# Reading an antibody interface with a DUF2197 protein

The target is a DUF2197 domain-containing protein from Bacillota: MNECCFECNKKLEGDEIAIYRRLVNRGATKYLCIDCLSKHFRCTRTLILERIEHFKEIGCTLFCK

The starting binder is an antibody Fv: VH: EVQLVESGGGLVKPGGSLRLSCAASGFTFSDGPSHWVRQTPEKRLEWVATISYDSNEKYFPDSVKGRFTISRDNAKNSLYLQMNSLRAEDTAVYYCARVNHLNLEYLSTGFTVWGQGTTVTVSS VL: DIVMTQTPLSLSVTPGQPASISCKSSQRLYPRLGYIFFNWYLQKPGQSPQLLIYFASRRASGVPDRFSGSGSGTDFTLKISRVEAEDVGVYYCMQDLDYPITFGGGTKVEIK

A model of the two together, with the target as the first chain:
């Protein structure tokens, strides 16, 4: 089943779903891509990628290793 | 140390121009938007301008739109406010301010970093 | 434009006593992705403003536990459980949900 960004319809990768669930809503059934998410919080794509790496490093189970 | 430092304030006559600068240090300047906020003699805080991290989006209140422009140079960690057609009501302390995204566990917002301010006086 | 109205305009507090500051917005501040884009700042005498609370209820880094923020919709409150001498200054609310970004008029807190 393909998951797509609910604003721009871009195909989502697992880490994009994981970071949305971690930062926005753990129980979400629809998600934003990193680009759309960063626009809502007025931050950069790079900042979101840094958060993904951080959660992977500390062992957050939402993220695949 | 995380720091913003404004400069370029001074005394100017109505109708004149002034360019403010803001130098950032101690954090990643290019990772978010930057803002100018002014404080009037009556101590009201007024947002004046915002520029996105890549300069592609710029926002102004109606009170300064068309008279002020904002720019940034990420390579120099610098933010600028060009003020034209100055009026007495533009007299204020001008701050640069922005979010600093140091906490890796949460997104943050609000202006976590402020400079000390630079004073602009518009008077005959 | 979203107008932010603070009450009271000033507050004189005995040290160690609680304080409460209200901010009302002229329009509802609907959550964006579950977050309320509403902030509190303190400006101590002779200093620049500093962030106390973001997302209506989250304390900024280094802000003591005695500060708490609450509210939603149009009604927001900052509480100080035990006012200390270092808490004197002017408190401002701000919304950054929509442009133009707007501040409240300020609440001056003094020790009596």
């Amino acid at each position: 089943m393909n998951e797509c960004c609910f604003e721009c319809n871009k195909k989502l990768e697992g880490d994009e779903i994981a970071i949305y669930r971690r930062l926005v809503n753990r129980g979400a059934t629809k998600y934003l891509c990193i680009d759309c998410l960063s626009k809502h919080f007025r931050c950069t794509r790079t900042l979101i990628l840094e958060r993904i790496e951080h959660f992977k490093e500390i062992g957050c189970t939402l993220f695949c290793k | 140390e995380v720091q913003l430092v404004e400069s370029g304030g001074g005394l100017v006559k109505p109708g004149g121009s002034l360019r403010l600068s803001c130098a950032a240090s101690g954090f990643t300047f290019s990772d978010g938007p930057s803002h100018w906020v002014r404080q009037t003699p009556e101590k009201r805080l007024e947002w004046v301008a915002t520029i996105s991290y890549d300069s592609n989006e710029k926002y102004f209140p109606d009170s300064v739109k068309g008279r002020f422009t904002i720019s940034r140079d990420n390579a120099k960690n610098s933010l600028y406010l060009q003020m034209n057609s100055l009026r007495a009501e533009d007299t204020a302390v001008y701050y640069c301010a922005r979010v600093n995204h140091l906490n890796l566990e949460y997104l943050s917002t609000g202006f976590t970093v402020w400079g000390q301010g630079t004073t602009v006086t518009v008077s005959s | 434009d979203i107008v932010m109205t603070q009450t009271p305009l000033s507050l004189s507090v005995t040290p160690g006593q609680p304080a409460s500051i209200s901010c009302k917005s002229s329009q509802r501040l609907y959550p964006r992705l579950g977050y309320i884009f509403f902030n509190w700042y303190l400006q101590k005498p002779g200093q620049s403003p500093q962030l106390l609370i973001y997302f209506a209820s989250r304390r900024a880094s280094g802000v003591p536990d005695r500060f708490s923020g609450s509210g939603s919709g149009t009604d927001f409150t900052l509480k100080i459980s035990r006012v200390e001498a270092e808490d004197v200054g002017v408190y401002y609310c701000m919304q950054d949900l929509d442009y133009p970004i707007t501040f409240g008029g300020g609440t001056k807190v003094e020790i009596k």

The target site combines hydrophobic side chains, including L23, V24, F41 and L47, with the positively charged R22, R42 and R51. Binder residues are always marked VH or VL, and unmarked residues belong to the target. Numbering is sequential along each chain.

All structures and binding changes here come from computation, with nothing measured in a laboratory. Each design mutates the running best, initially the starting Fv.

## The loops around target F41 and R42

Q: What follows from L to Y at VH position 107, with Y to L at VL position 99?

A: The pair is predicted to be strongly deleterious. VH L107, in CDR-H3, rests against L23 and F41, while VL Y99 only grazes R42. Tyrosine may be too bulky or polar for the leucine's place, but the mutant has no reliable pose to inspect.

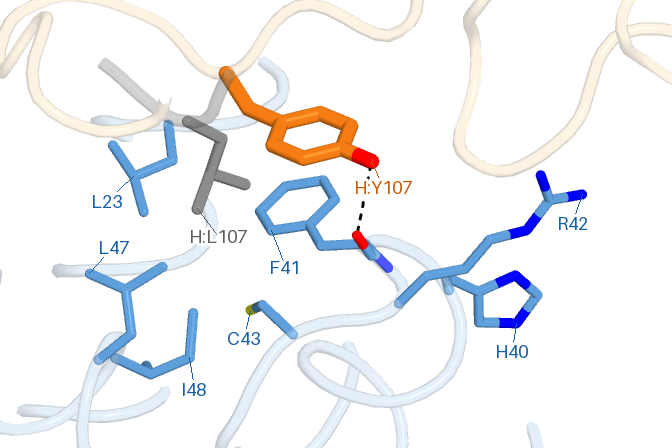
L to Y at VH position 107, with the old side chain gray, the new one orange and target residues, including L23 and F41, blue. In every panel, a dashed line is a polar contact in that particular model; some don't hold up in repeat predictions, and the text doesn't count them.

Q: What if L to Y at VH position 107 accompanies L to H at VL position 33?

A: The modelled interaction gets much weaker. VL L33 normally nestles among V24, L32, H40 and F41. Both mutations put polar groups into largely hydrophobic contacts, a plausible cost, though the new arrangement is uncertain.

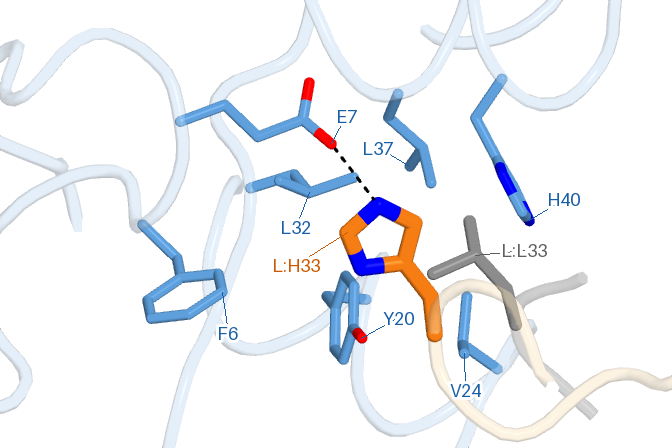
L to H at VL position 33, near target V24, L32 and H40.

Q: How does G to R at VH position 32 fare with Y to H at VL position 35?

A: It is predicted to be strongly deleterious. VL Y35 lies against L23 and F41 and hydrogen-bonds to the L23 backbone. VH G32 brushes R42, which might repel an arginine. Without a dependable pose, the two effects remain entangled.

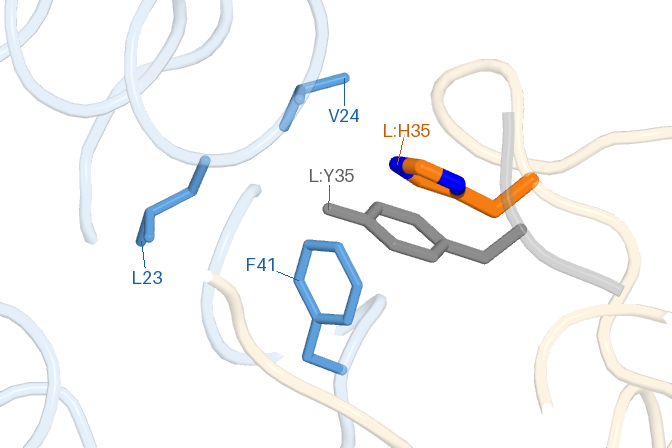
Y to H at VL position 35, beside target L23, V24 and F41.

Q: What about Y to L at VH position 53, plus L to I at VL position 97?

A: The prediction is neutral, so the running best stays. Leucine keeps the tyrosine's contact with T44, suggesting that this contact needs no ring. VL position 97 loses its faint touch on R42, while VL D96 gains a salt bridge to that arginine.

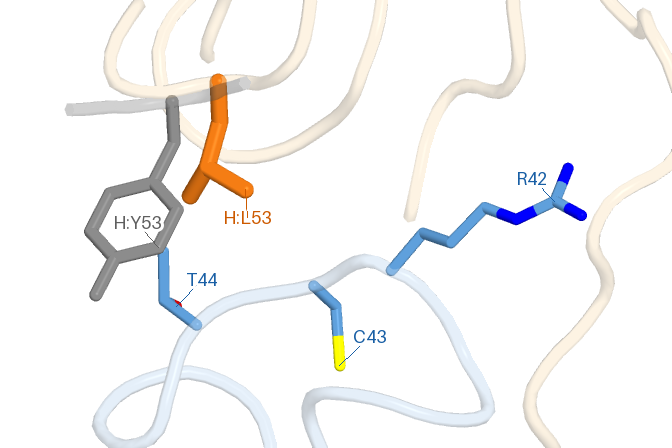
Y to L at VH position 53, beside target R42, C43 and T44.

Q: What does Y to F do at both VH position 53 and VL position 99?

A: The modelled interaction is essentially unchanged, and neither mutation is kept. The rings still meet T44 and skim R42, respectively, so their hydroxyls seem dispensable in this pose.

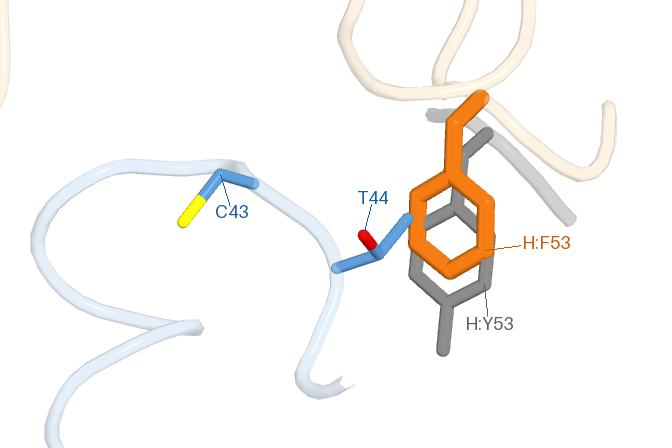
Y to F at VH position 53, beside target C43 and T44.

Q: How does L to P at VH position 107 fare alone?

A: It is predicted to be deleterious. Proline retains L23 and F41 and adds C43, but VH N103 loses its backbone hydrogen bond to R51, and VH E105 lets go of H54. Proline's constrained backbone may distort the loop.

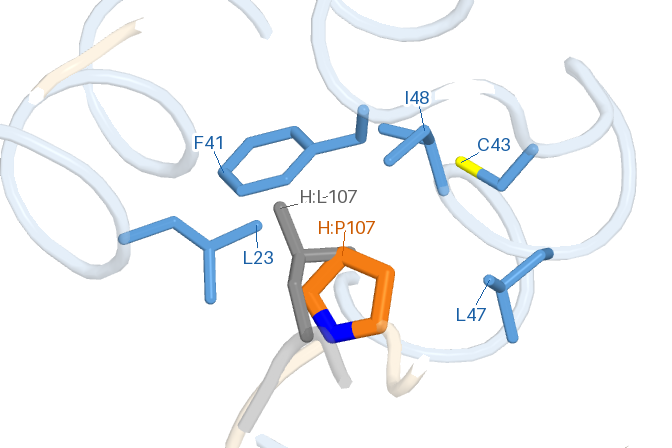
L to P at VH position 107, near target L23, F41 and C43.

Q: What happens with T to D at VH position 112 and D to N at VL position 96?

A: The modelled interaction gets weaker, and the pose becomes uncertain. VH T112 has no stable target contact, and VL D96 bonds to R42 through its backbone. Removing negative charge near R42 may hurt, but either mutation could be responsible.

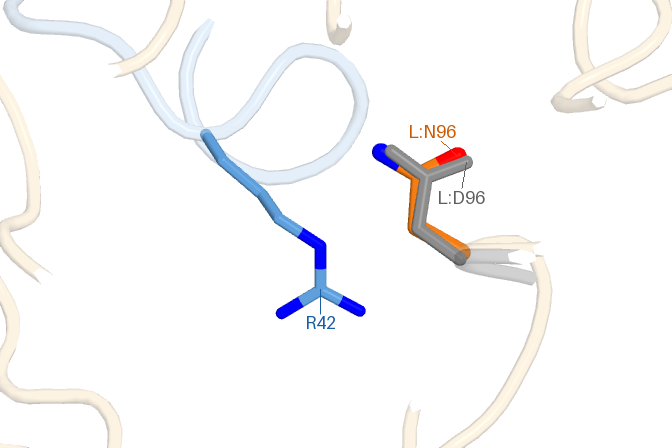
D to N at VL position 96, beside target R42.

Q: And L to Y at VH position 107 with R to L at VL position 32?

A: This design is predicted to be strongly deleterious. Replacing VL R32 removes a like charge near R42, but also a side chain that leans on H40. No reliable pose emerges, and VH Y107 is a recurring suspect, though never tested alone.

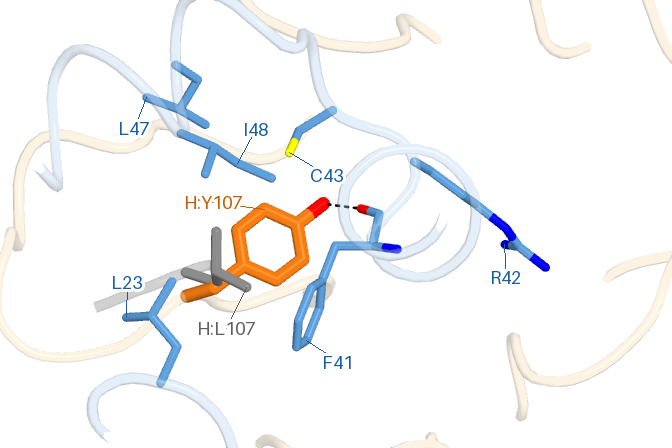
L to Y at VH position 107, near target L23, F41 and R42.

## CDR-L1 and the edges of the site

Q: What comes of G to Y at VL position 34 with Y to H at VL position 35?

A: The pair is predicted to be beneficial and becomes the running best. Where glycine makes no lasting contact, VL Y34 covers Y20, N25 and A28 and hydrogen-bonds to the backbones of T29 and K30. VL H35 trades L23 and F41 for packing and a hydrogen bond to the V24 backbone.

The pose shifts, bringing VH Y106 onto L23 and V24 while CDR-H3 loses contacts with R51 and H54. Tyrosine's ring and hydroxyl appear to suit the newly covered patch, but the credit belongs to the pair.

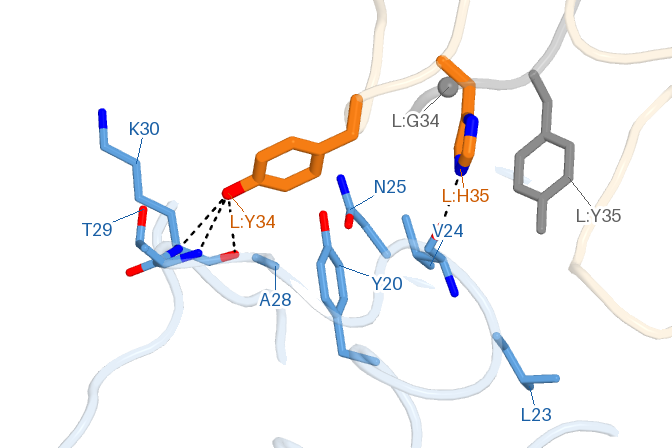
G to Y at VL position 34 and Y to H at VL position 35, near target Y20, V24, N25 and A28.

Q: How does T to G at VH position 109 combine with Y to D at VL position 99?

A: The modelled interaction gets much weaker, leaving no trustworthy pose. VL Y99 now packs against and hydrogen-bonds to R42, while VH T109 grazes F41. Aspartate's favorable charge may not replace the ring's reach, and glycine may loosen CDR-H3.

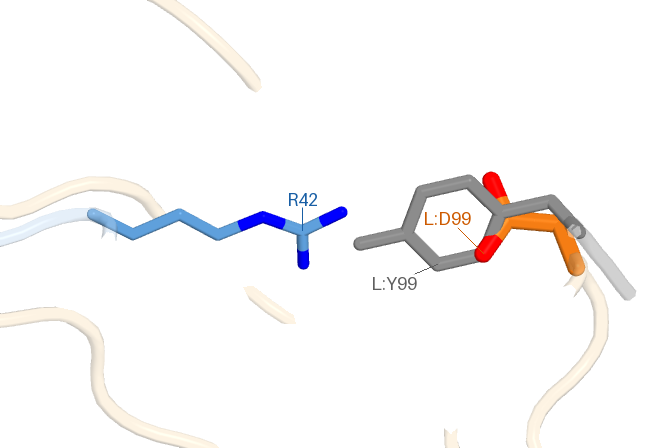
Y to D at VL position 99, beside target R42.

Q: What does L to E at VH position 102 do?

A: It is predicted to be deleterious. Leucine lightly touches R51, whereas glutamate finds no stable partner. An opposite charge nearby does not guarantee a salt bridge.

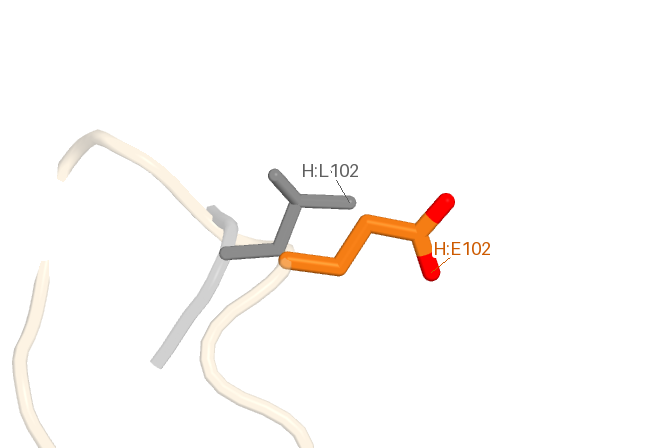
L to E at VH position 102, with no target residue close enough to draw.

Q: What about Y to F at VH position 53 with F to W at VL position 37?

A: The modelled interaction gets stronger, and both mutations enter the running best. VH F53 keeps C43 and T44 but releases R42. VL W37 stays on F41, now joined by VL F55, and VL R32 bonds to the H40 backbone. The broader indole may fit F41 better, although its contribution is not isolated.

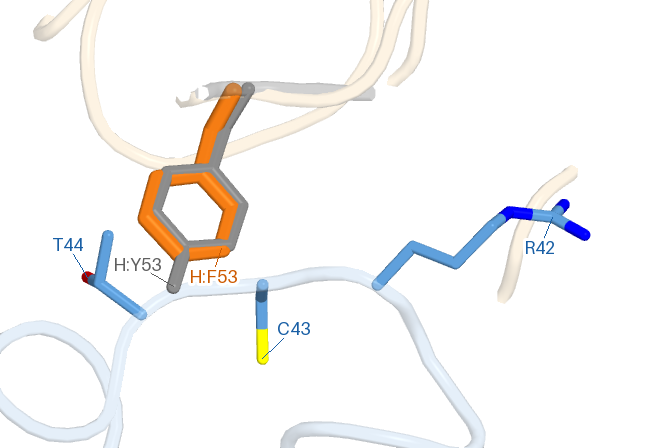
Y to F at VH position 53, near target R42, C43 and T44.

## CDR-H3 and the neighboring VL aromatics

Q: What follows from L to Y at VH position 107 with Y to S at VL position 34?

A: The prediction is strongly deleterious, with no dependable pose. VH L107 now contacts L23, L37 and F41 and shares a backbone hydrogen bond with L23. Tyrosine may crowd it, while serine is probably too short to span the patch under VL Y34.

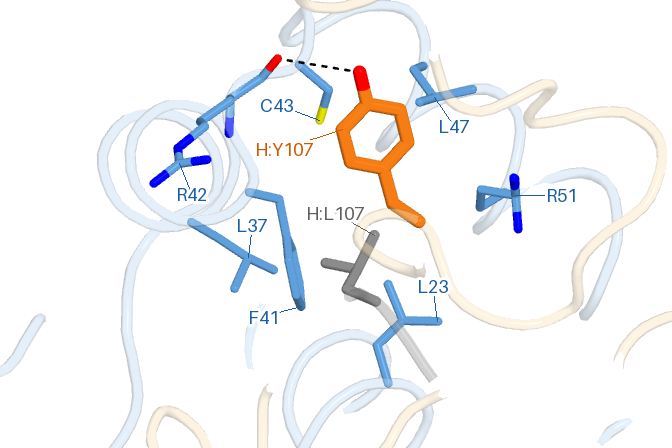
L to Y at VH position 107, near target L23, L37 and F41.

Q: How does L to F at VH position 102 fare?

A: The modelled interaction weakens. Leucine sits against R51 in the running best, and phenylalanine loses that contact. As glutamate also fares worse, leucine's shape may matter more than hydrophobicity alone.

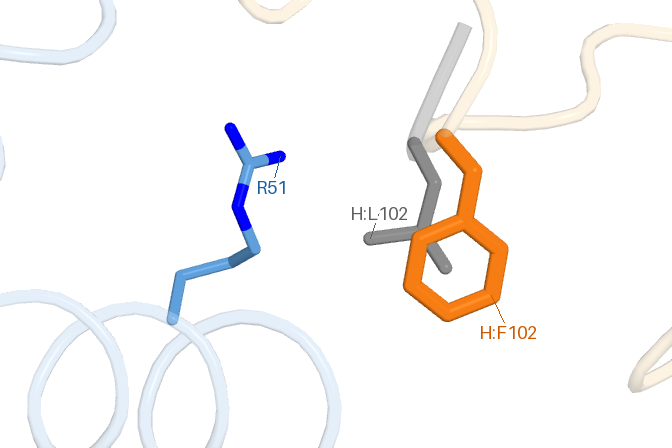
L to F at VH position 102, beside target R51.

Q: What does W to L at VL position 37 do?

A: It is predicted to be strongly deleterious. Both this position and VL F55 lose F41, and VL Y34 loses its bonds to T29 and K30. The large ring apparently supports its neighbors' contacts as well as its own.

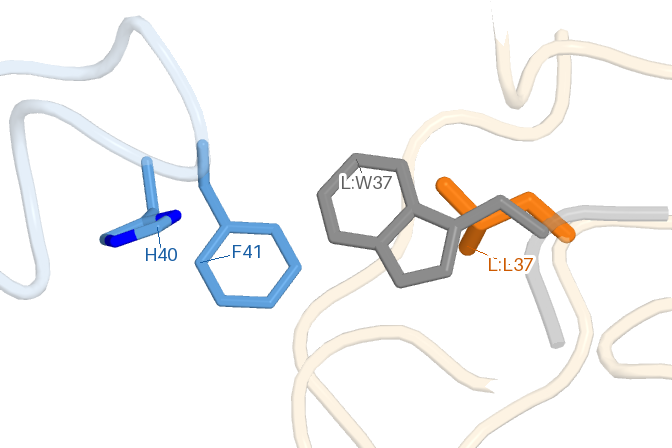
W to L at VL position 37, near target H40 and F41.

Q: What about Y to P at VH position 106?

A: The modelled interaction gets much weaker. Packing on L23 and V24 disappears, and other VH contacts with L37, C43 and L47 go too, although VH L104 regains H54. Proline removes a broad surface and may also bend the loop.

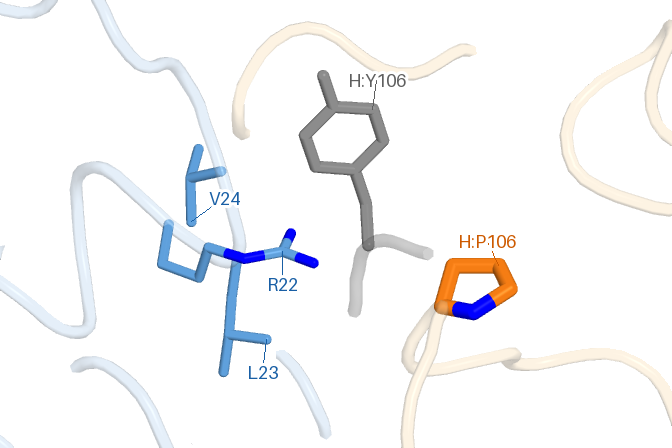
Y to P at VH position 106, near target R22, L23 and V24.

Q: How does L to W at VH position 107 combine with F to V at VL position 55?

A: The pair is predicted to be strongly deleterious. Tryptophan keeps L23 and F41 and trades L37 for C43, L47 and I48, but valine loses F41, and VL R32 loses its bond to H40. Crowding, the missing VL ring or both could outweigh the added packing.

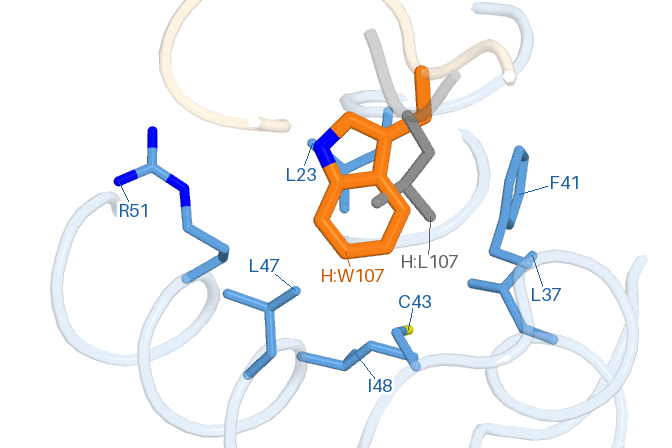
L to W at VH position 107, near target L23, F41, L47 and I48.

Q: What happens with S to E at VH position 108?

A: It is predicted to be beneficial and joins the running best. Serine grazes F41, while glutamate has no stable target contact, so direct contacts do not explain the gain. Elsewhere, VH H101 gains a backbone hydrogen bond to R51, VH L104 meets H54 and VH L107 reaches L47, while some contacts with L23 lapse. The loop may be settling differently.

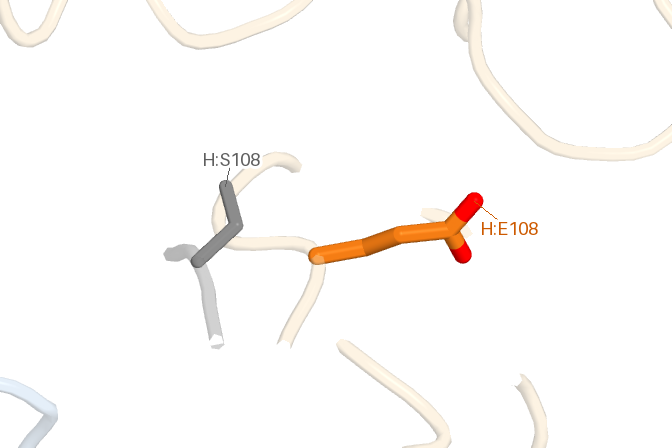
S to E at VH position 108, with the old binder laid onto the new pose and no target residue close enough to draw.

## The whole interface

The overall best carries VH F53 and E108 with VL Y34, H35 and W37, and its modelled interaction is much stronger than the starting Fv's.

Its sequence is: VH: EVQLVESGGGLVKPGGSLRLSCAASGFTFSDGPSHWVRQTPEKRLEWVATISFDSNEKYFPDSVKGRFTISRDNAKNSLYLQMNSLRAEDTAVYYCARVNHLNLEYLETGFTVWGQGTTVTVSS VL: DIVMTQTPLSLSVTPGQPASISCKSSQRLYPRLYHIWFNWYLQKPGQSPQLLIYFASRRASGVPDRFSGSGSGTDFTLKISRVEAEDVGVYYCMQDLDYPITFGGGTKVEIK

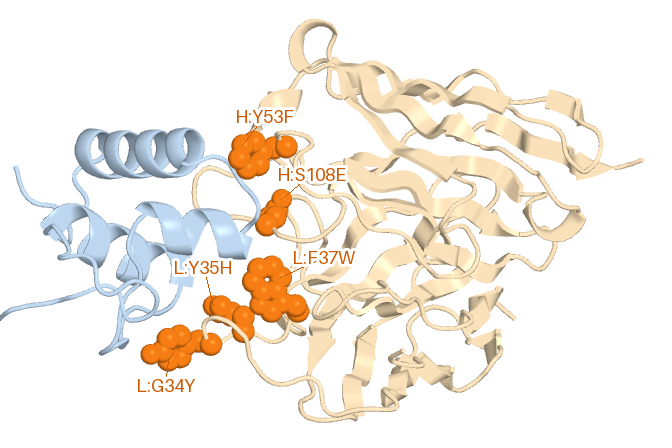
The final complex, with the target pale blue, the binder pale orange and side chains that differ from the start as orange spheres.

The predictions favor hydrophobic cover around target L23, V24 and F41: leucines at VH 107 and VL 33, with aromatic rings at VH 106, VL 37 and VL 55. VL Y34 and H35 together extend the interface toward target Y20, N25 and A28, while VH F53 covers target C43 and T44. Acidic side chains supply salt bridges, from VH E105 to target R22 and from VL D96 to target R42. Leucine at VH 102 and glutamate at VH 108 are also favored, perhaps indirectly.

The predictions disfavor proline at VH 106 or 107, leucine at VL 37, and glutamate or phenylalanine at VH 102. Large aromatics at VH 107 also warrant caution: every design carrying one is predicted to bind much more weakly, though each includes a second mutation.